A nanobody against a hemerythrin-like protein

The target is a Campylobacterota protein containing a hemerythrin-like, metal-binding domain, and the sequence used may be only one domain of it. The site is mostly helical and rich in acidic side chains, with several leucines alongside.

Target sequence: MEFYMIELNTIPLVPIDSMNETHLEEVEIINTLLTQLQAKADFVVISKTFEELLEHMQEHFATEEKMMQDAHYPSFRMHKADHDKVLNETRYAEMEWRNRKEIDALKAYFEEEILTWLDQHIKAMDTPMADFLGTKHARYGL

Starting nanobody: QVQLVESGGGLVQAGGSLRLSCAASGSTPNARSRGWYRQAPGKQRELVAAILRTGSAYYADSVKGRFTLSRDNAKNTVYLQMNSLKPEDTAVYYCNVRKKQRYWGQGTQVTVSS

Predicted complex (target, then binder):
Amino acid sequence: MEFYMIELNTIPLVPIDSMNETHLEEVEIINTLLTQLQAKADFVVISKTFEELLEHMQEHFATEEKMMQDAHYPSFRMHKADHDKVLNETRYAEMEWRNRKEIDALKAYFEEEILTWLDQHIKAMDTPMADFLGTKHARYGL
Amino acid sequence: QVQLVESGGGLVQAGGSLRLSCAASGSTPNARSRGWYRQAPGKQRELVAAILRTGSAYYADSVKGRFTLSRDNAKNTVYLQMNSLKPEDTAVYYCNVRKKQRYWGQGTQVTVSS
């Protein structure tokens, strides 16, 4: 049975290193969760890691949104909308996990939806944000 | 809460090696990552290498294959082995511990002469 994990070096980088490190942390939590799902770990263990992931995602998005607000980033609303969408979808997946306890379904959700979203979001939204913040010269995390 | 002490920097000829150490005072079991950043004159600070909670390591492309990050949990210390050093590796190297907040060392100068 094939096990899927993300190599950290495949994560797209942006020109703000604190954002890059946050993305690496998030991928590590996702890989931990996928490892637990592959091993069919206990419900409580998987649920605790999922909760850690949601907390990390909330902190991640809030930090970026504050950076964008402080810099008056023109595309803030579109960027935040993508954050809100994935966070709402992930909260729904957690509710489904708690209700149905279906390991294979949760594993597929992360492998197929979340990892794809993260790659595309970093390339399409975080990169232009980080480029804009760099040209302002007075922003956090530079 | 966490204090970091770097050591191992200095002057070395191109092609040479150095080993940086970062000893932490205080507990780091909750650290999300530990690693090294560097800042060359006139440049922004950049991530060099990080070791995550599980022991997985990340390396910047510019150092991959030349630098190796390792961790000794008994000594609460992270090491950066730097081989095949180039003049472009010249920078102040800062170790870092990432918990909810970031903790930084004072920096250690690495100078690679041609």
């Amino acid at each position: 049975m094939e096990f899927y994990m993300i190599e950290l070096n495949t994560i797209p980088l942006v020109p703000i290193d604190s954002m890059n490190e946050t993305h690496l942390e998030e991928v590590e939590i996702i890989n931990t969760l996928l490892t637990q799902l592959q091993a069919k770990a206990d419900f409580v263990v998987i649920s605790k890691t999922f909760e850690e992931l949601l907390e990390h995602m909330q902190e991640h998005f809030a930090t970026e949104e504050k950076m964008m607000q402080d810099a008056h980033y023109p595309s803030f609303r579109m960027h935040k909308a993508d954050h809100d969408k994935v966070l709402n979808e992930t909260r729904y997946a957690e509710m489904e996990w708690r209700n149905r306890k279906e390991i294979d379904a949760l594993k597929a959700y992360f492998e197929e939806e979340i990892l794809t979203w993260l790659d595309q979001h970093i390339k399409a939204m975080d990169t232009p944000m980080a480029d804009f913040l760099g040209t302002k010269h007075a922003r956090y995390g530079l | 809460q966490v204090q970091l002490v770097e050591s191992g920097g200095g002057l070395v000829q191109a092609g040479g090696s150095l080993r940086l150490s970062c000893a932490a005072s205080g507990s780091t079991p909750n650290a999300r990552s530990r690693g090294w950043y560097r800042q060359a004159p006139g440049k922004q600070r950049e991530l060099v290498a990080a070791i995550l909670r599980t022991g997985s390591a990340y390396y910047a492309d510019s150092v991959k294959g030349r630098f190796t990050l390792s961790r000794d949990n008994a000594k609460n210390t992270v090491y950066l082995q730097m081989n095949s050093l180039k003049p472009e590796d010249t920078a102040v190297y800062y170790c870092n511990v990432r918990k909810k907040q970031r903790y930084w060392g004072q920096g250690t100068q690495v100078t690679v002469s041609s």

Numbering runs sequentially along each chain, not by an antibody scheme. All structures and effects on binding are estimates from a computer model, and none has been measured. Every swap is made in the binder, and each variant is built on and compared with the best design so far, called the reference.

R102K changes a CDR3 arginine that lies against target E21 in a salt bridge. Here the swap keeps predicted binding about steady, and the reference stands. Lysine retains the bridge, while binder R98 also reaches target E21 and T22. Either positive side chain seems to serve.

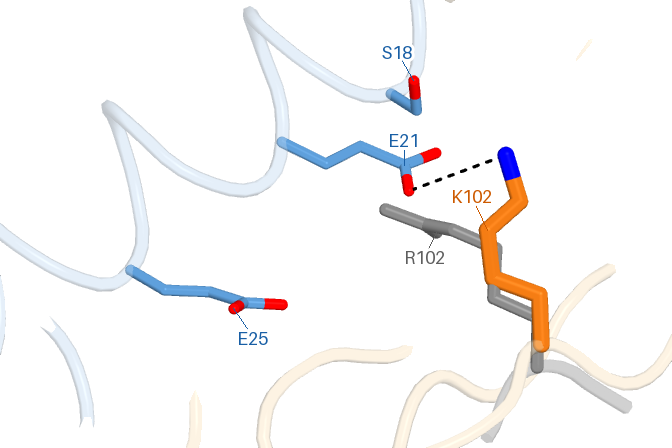
R102K near target S18, E21 and E25, with the old side chain gray, the new one orange and target residues blue. Throughout, dashed lines are the polar contacts of just the one model drawn; the text counts only contacts that most of the models share.

Y58K replaces a CDR2 tyrosine resting on target L8, N9, L13 and L24. The result is a looser predicted binder than the reference and is dropped. The model cannot place it reliably. This patch is largely nonpolar, so a flexible, charged chain probably covers it less well than a ring.

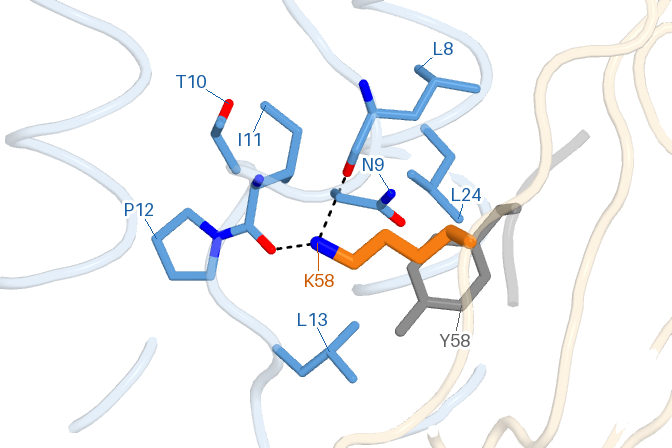
Y58K with target L8, N9 through L13, and L24.

S33R, Y58E and R102Y come together. Binder S33, in CDR1, only grazes target E21 and E25, while Y58 covers the leucine patch and R102 pairs with E21. The variant shows a predicted loss of affinity and is set aside. Its placement is uncertain, and no single swap can be blamed.

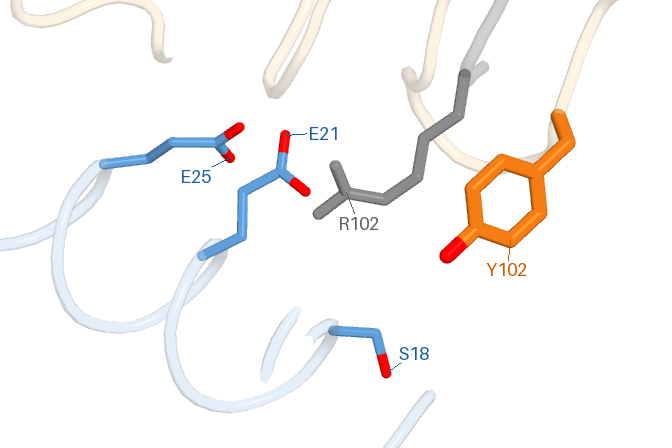
R102Y with target S18, E21 and E25.

R32Y replaces a CDR1 arginine that forms salt bridges with target E25 and E59. Bearing this swap, the binder is predicted to bind far more strongly and becomes the reference. The tyrosine lies against target E25, I29 and H56. Binder S33 now hydrogen-bonds to E25 and framework L47 touches E21, though Y58 leaves target L13. A broad ring seems to gain more through fit than arginine gains through charge.

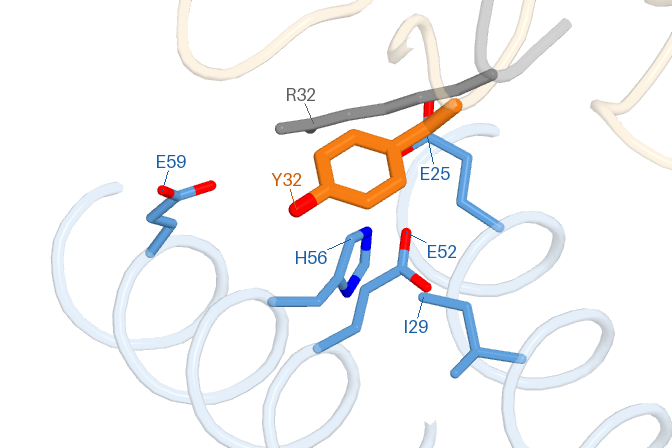
R32Y with target E25, I29, E52, H56 and E59.

N96G removes a CDR3 side chain that hydrogen-bonds to target E21. The predicted outcome is a large loss, so N96 stays. No dependable pose emerges. Glycine cannot supply that bond and may also loosen the base of the loop.

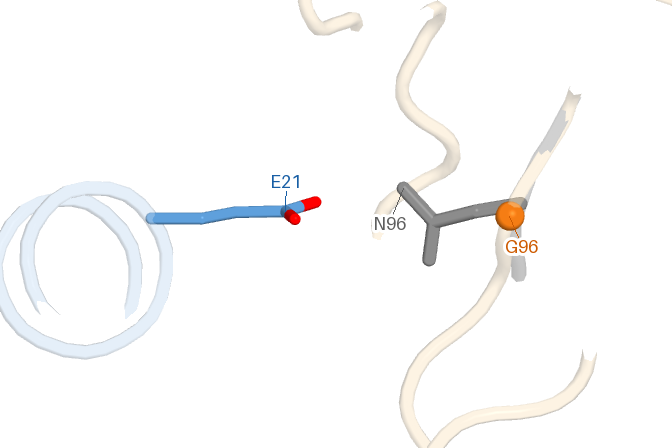
N96G near target E21, with the variant laid onto the earlier design's pose.

L52F alters a CDR2 leucine nestled against target L8, L24, E25 and E28. Judged against the reference, it improves predicted binding and is carried forward. Phenylalanine touches the same residues, and binder S56 gains a hydrogen bond to E28. The larger ring probably fills the space between the leucines and the glutamate stems more completely.

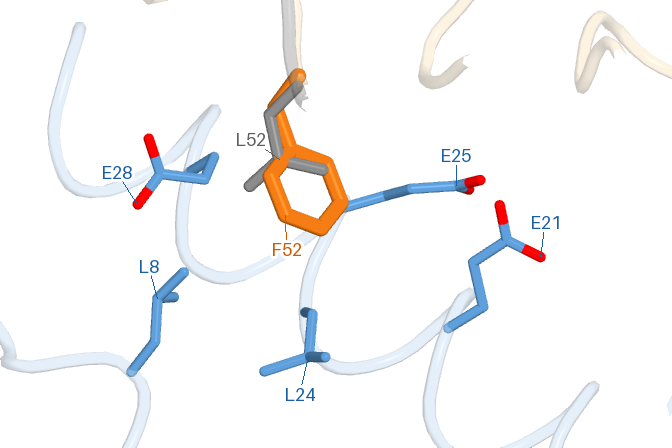
L52F with target L8, E21, L24, E25 and E28.

Y58N swaps the tyrosine, which now rests only on target L24, for a small amide. Here predicted binding falls sharply, and the reference is unchanged. Asparagine still touches L24, but binder S33 loses its hydrogen bonds to target E21 and E25. New salt bridges from binder K100 to target E55 and from R102 to E25 do not compensate. The ring may help seat the whole binder.

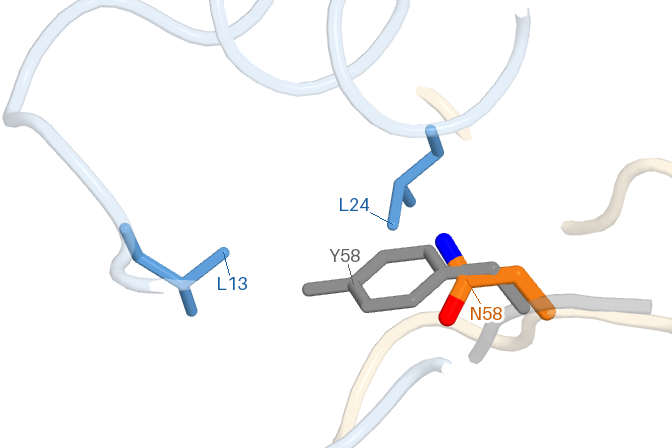
Y58N with target L13 and L24.

F52S, Y58Q and R98S replace the binder's rings on target L24 and its surroundings, along with a CDR3 arginine paired with target E25. The resulting binder is predicted to be much looser and is discarded. Its position on the target is unresolved. Losing nonpolar cover and a salt bridge could both matter, but their shares cannot be separated.

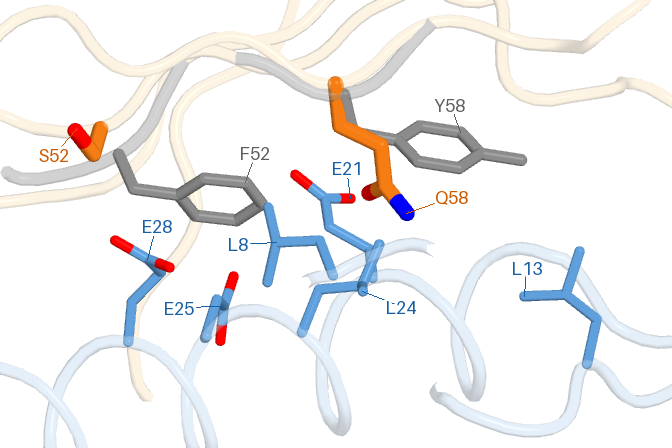
F52S and Y58Q near target L8, L13, E21, L24, E25 and E28, with the variant laid onto the earlier design's pose.

Y58R puts a long, charged side chain where tyrosine meets target L24. The variant shows a large predicted loss of affinity and is not kept. Arginine still reaches L24, and the salt bridges seen with Y58N reappear. However, binder S33 loses its hydrogen bond to target E21, and S56 its bond to E28. Again, extra charge pairs seem unable to offset a disturbed fit.

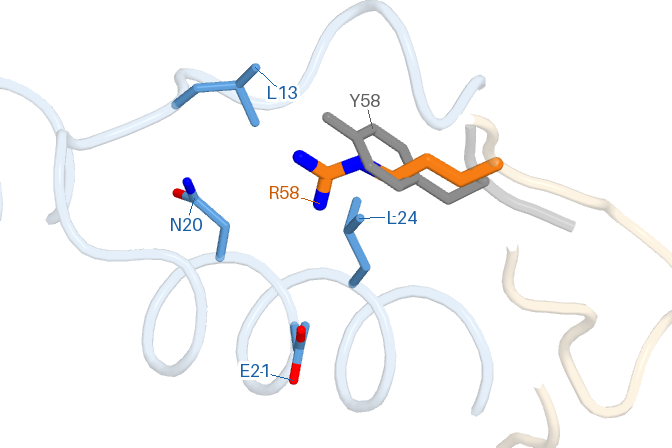
Y58R with target L13, N20, E21 and L24.

R53Q, S56E and R102L are combined. In the reference, binder R53 pairs with target E52, S56 hydrogen-bonds to E28, and R102 engages S18 and E21. Bearing these swaps, the binder is expected to bind far less strongly and is dropped. The model settles on no clear arrangement. Removing positive charges and adding a negative one plausibly suits this acidic surface poorly.

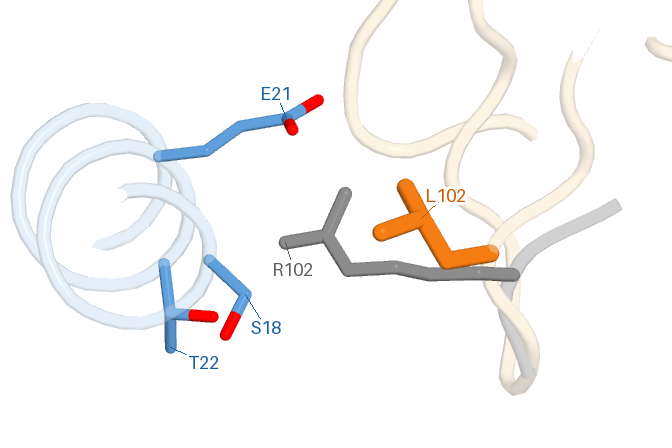
R102L with target S18, E21 and T22.

R102L alone replaces the arginine that bridges to target E21 and hydrogen-bonds to the backbone of S18. The predicted outcome is a large loss, so R102 remains. Leucine lies against target D17 and S18 but can make neither polar interaction, and binder S33 loses hold of E25. Given that lysine was tolerated earlier, positive charge is probably what this position needs.

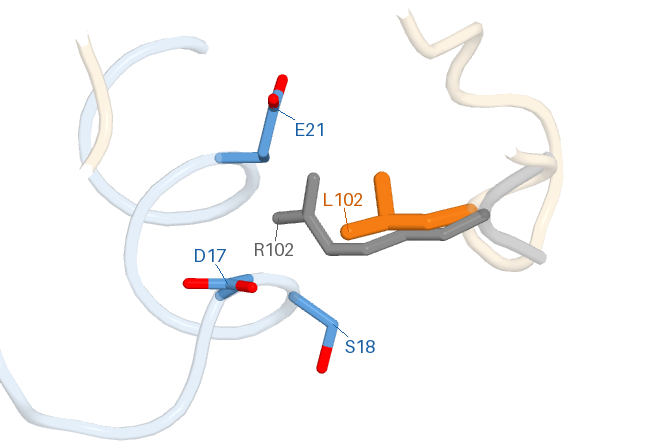
R102L near target D17, S18 and E21, with the old binder laid onto the new pose.

R53K, T54H and Y58W all fall in CDR2, where R53 pairs with target E52, T54 hydrogen-bonds to E28 and Y58 rests on L24. Judged against the reference, the set improves predicted binding and is adopted. K53 keeps the salt bridge. H54 lies against target E28 and T32 and hydrogen-bonds to E52, while the backbone of binder residues 54 to 56 bonds to E28. W58 spreads over target L8, N9, L13 and L24 and hydrogen-bonds to N9. Broader cover may help, though the credit belongs to the set.

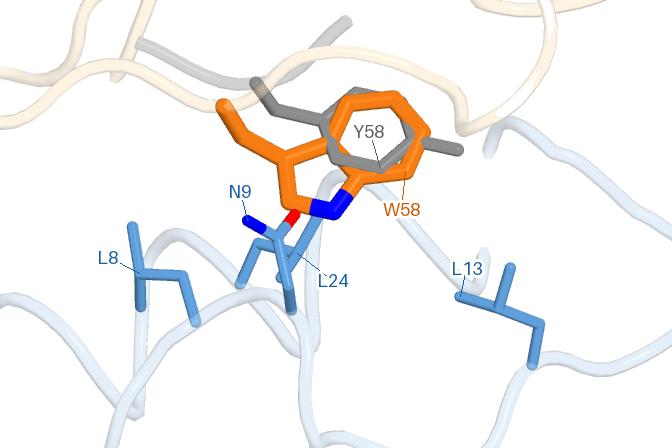
Y58W with target L8, N9, L13 and L24.

S33T adds a methyl group to a serine that now touches and hydrogen-bonds to target E21 and E25. Here predicted binding holds about steady, and S33 is retained. Threonine makes the same contacts, suggesting that a small hydroxyl side chain is enough.

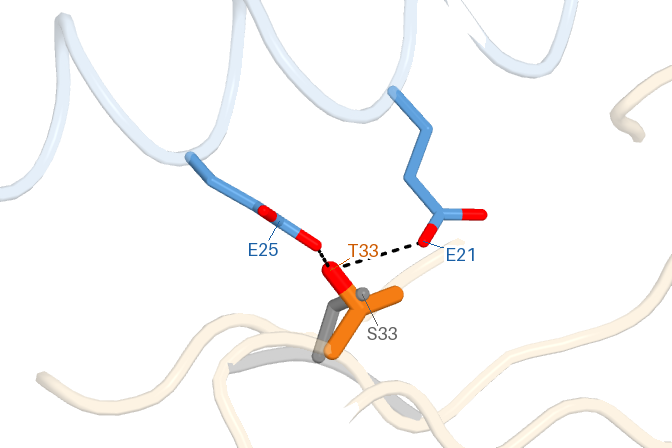
S33T with target E21 and E25.

K53R restores arginine where lysine pairs with target E52. The result is predicted to be about as tight a binder as the reference, which keeps K53. The salt bridge persists, so the two positive residues appear interchangeable.

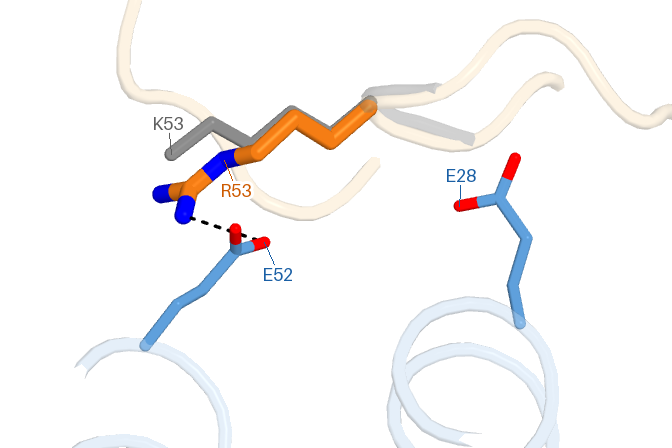
K53R with target E28 and E52.

H54N replaces the histidine that contacts target E28, T32 and E52. The variant shows roughly unchanged predicted affinity, and H54 stays. Asparagine hydrogen-bonds to both the side chain and backbone of E28, perhaps offsetting the lost bonds from the backbone of binder G55 and S56. With positions 53 and 54 both tolerant, W58 is the likeliest source of the earlier gain, although it is never tested alone.

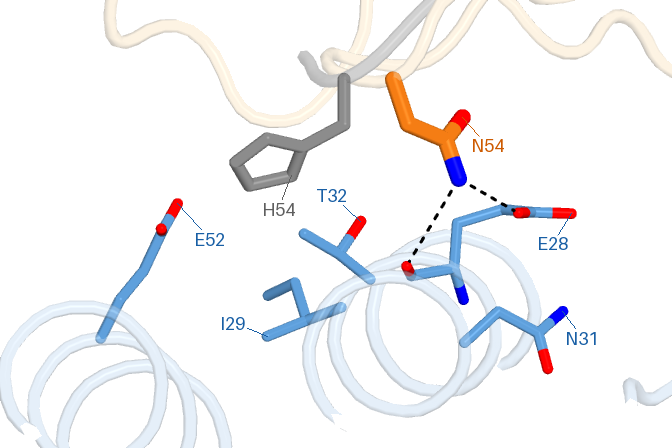
H54N with target E28, I29, N31, T32 and E52.

Y32R, S33Y and K100S are made together. Binder Y32 lies against target E25 and H56 and hydrogen-bonds to E59, S33 bonds to E21 and E25, and K100 in CDR3 touches E59. Bearing these swaps, the binder is predicted to bind less strongly and is not kept. R32 regains its salt bridges, but Y33 only leans on E21, S100 makes no lasting contact, and framework L47 leaves target D17. The loss fits the earlier preference for tyrosine at 32, though any of the swaps could contribute.

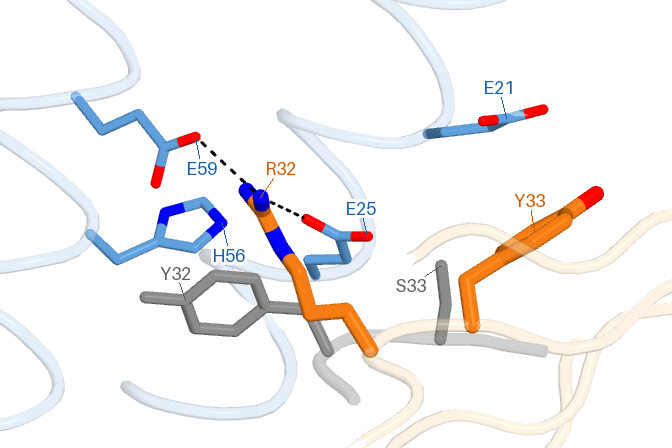
Y32R and S33Y with target E21, E25, H56 and E59.

The best design overall carries R32Y, L52F, R53K, T54H and Y58W. It is predicted to bind far better than the start, with a confidently modelled interface.

Final nanobody: QVQLVESGGGLVQAGGSLRLSCAASGSTPNAYSRGWYRQAPGKQRELVAAIFKHGSAWYADSVKGRFTLSRDNAKNTVYLQMNSLKPEDTAVYYCNVRKKQRYWGQGTQVTVSS

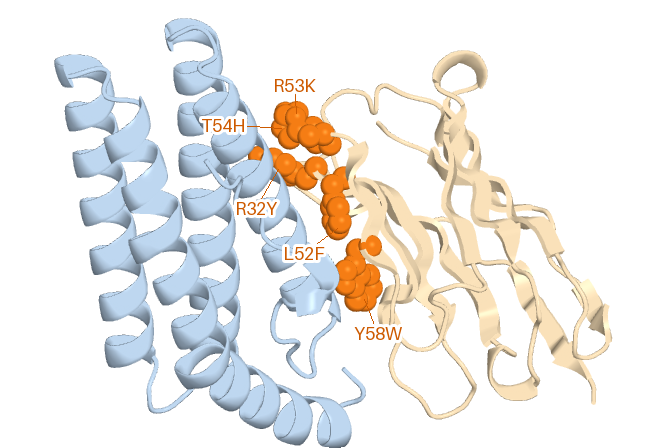
The final complex, with the target pale blue, the binder pale orange and side chains that differ from the start as orange spheres.

For this target, the predictions favor aromatic rings at binder positions 32, 52 and 58: tyrosine over target E25 and H56, phenylalanine against L8, L24 and E28, and tryptophan or tyrosine on the leucine patch around L24.

They also favor polar partners around target E21, namely N96, a positive residue at binder 102 and a small hydroxyl at 33. Binder 53 accepts lysine or arginine opposite target E52, and 54 accepts histidine or asparagine beside E28. Framework Y37 and L47 hold target D17 and E21, and binder R98 pairs with E25, but none of these is varied alone.

The predictions argue against charged or small polar residues at binder 58, glycine at 96 and leucine at 102. Acidic as the site is, additional salt bridges do not appear to make up for a well-fitted ring.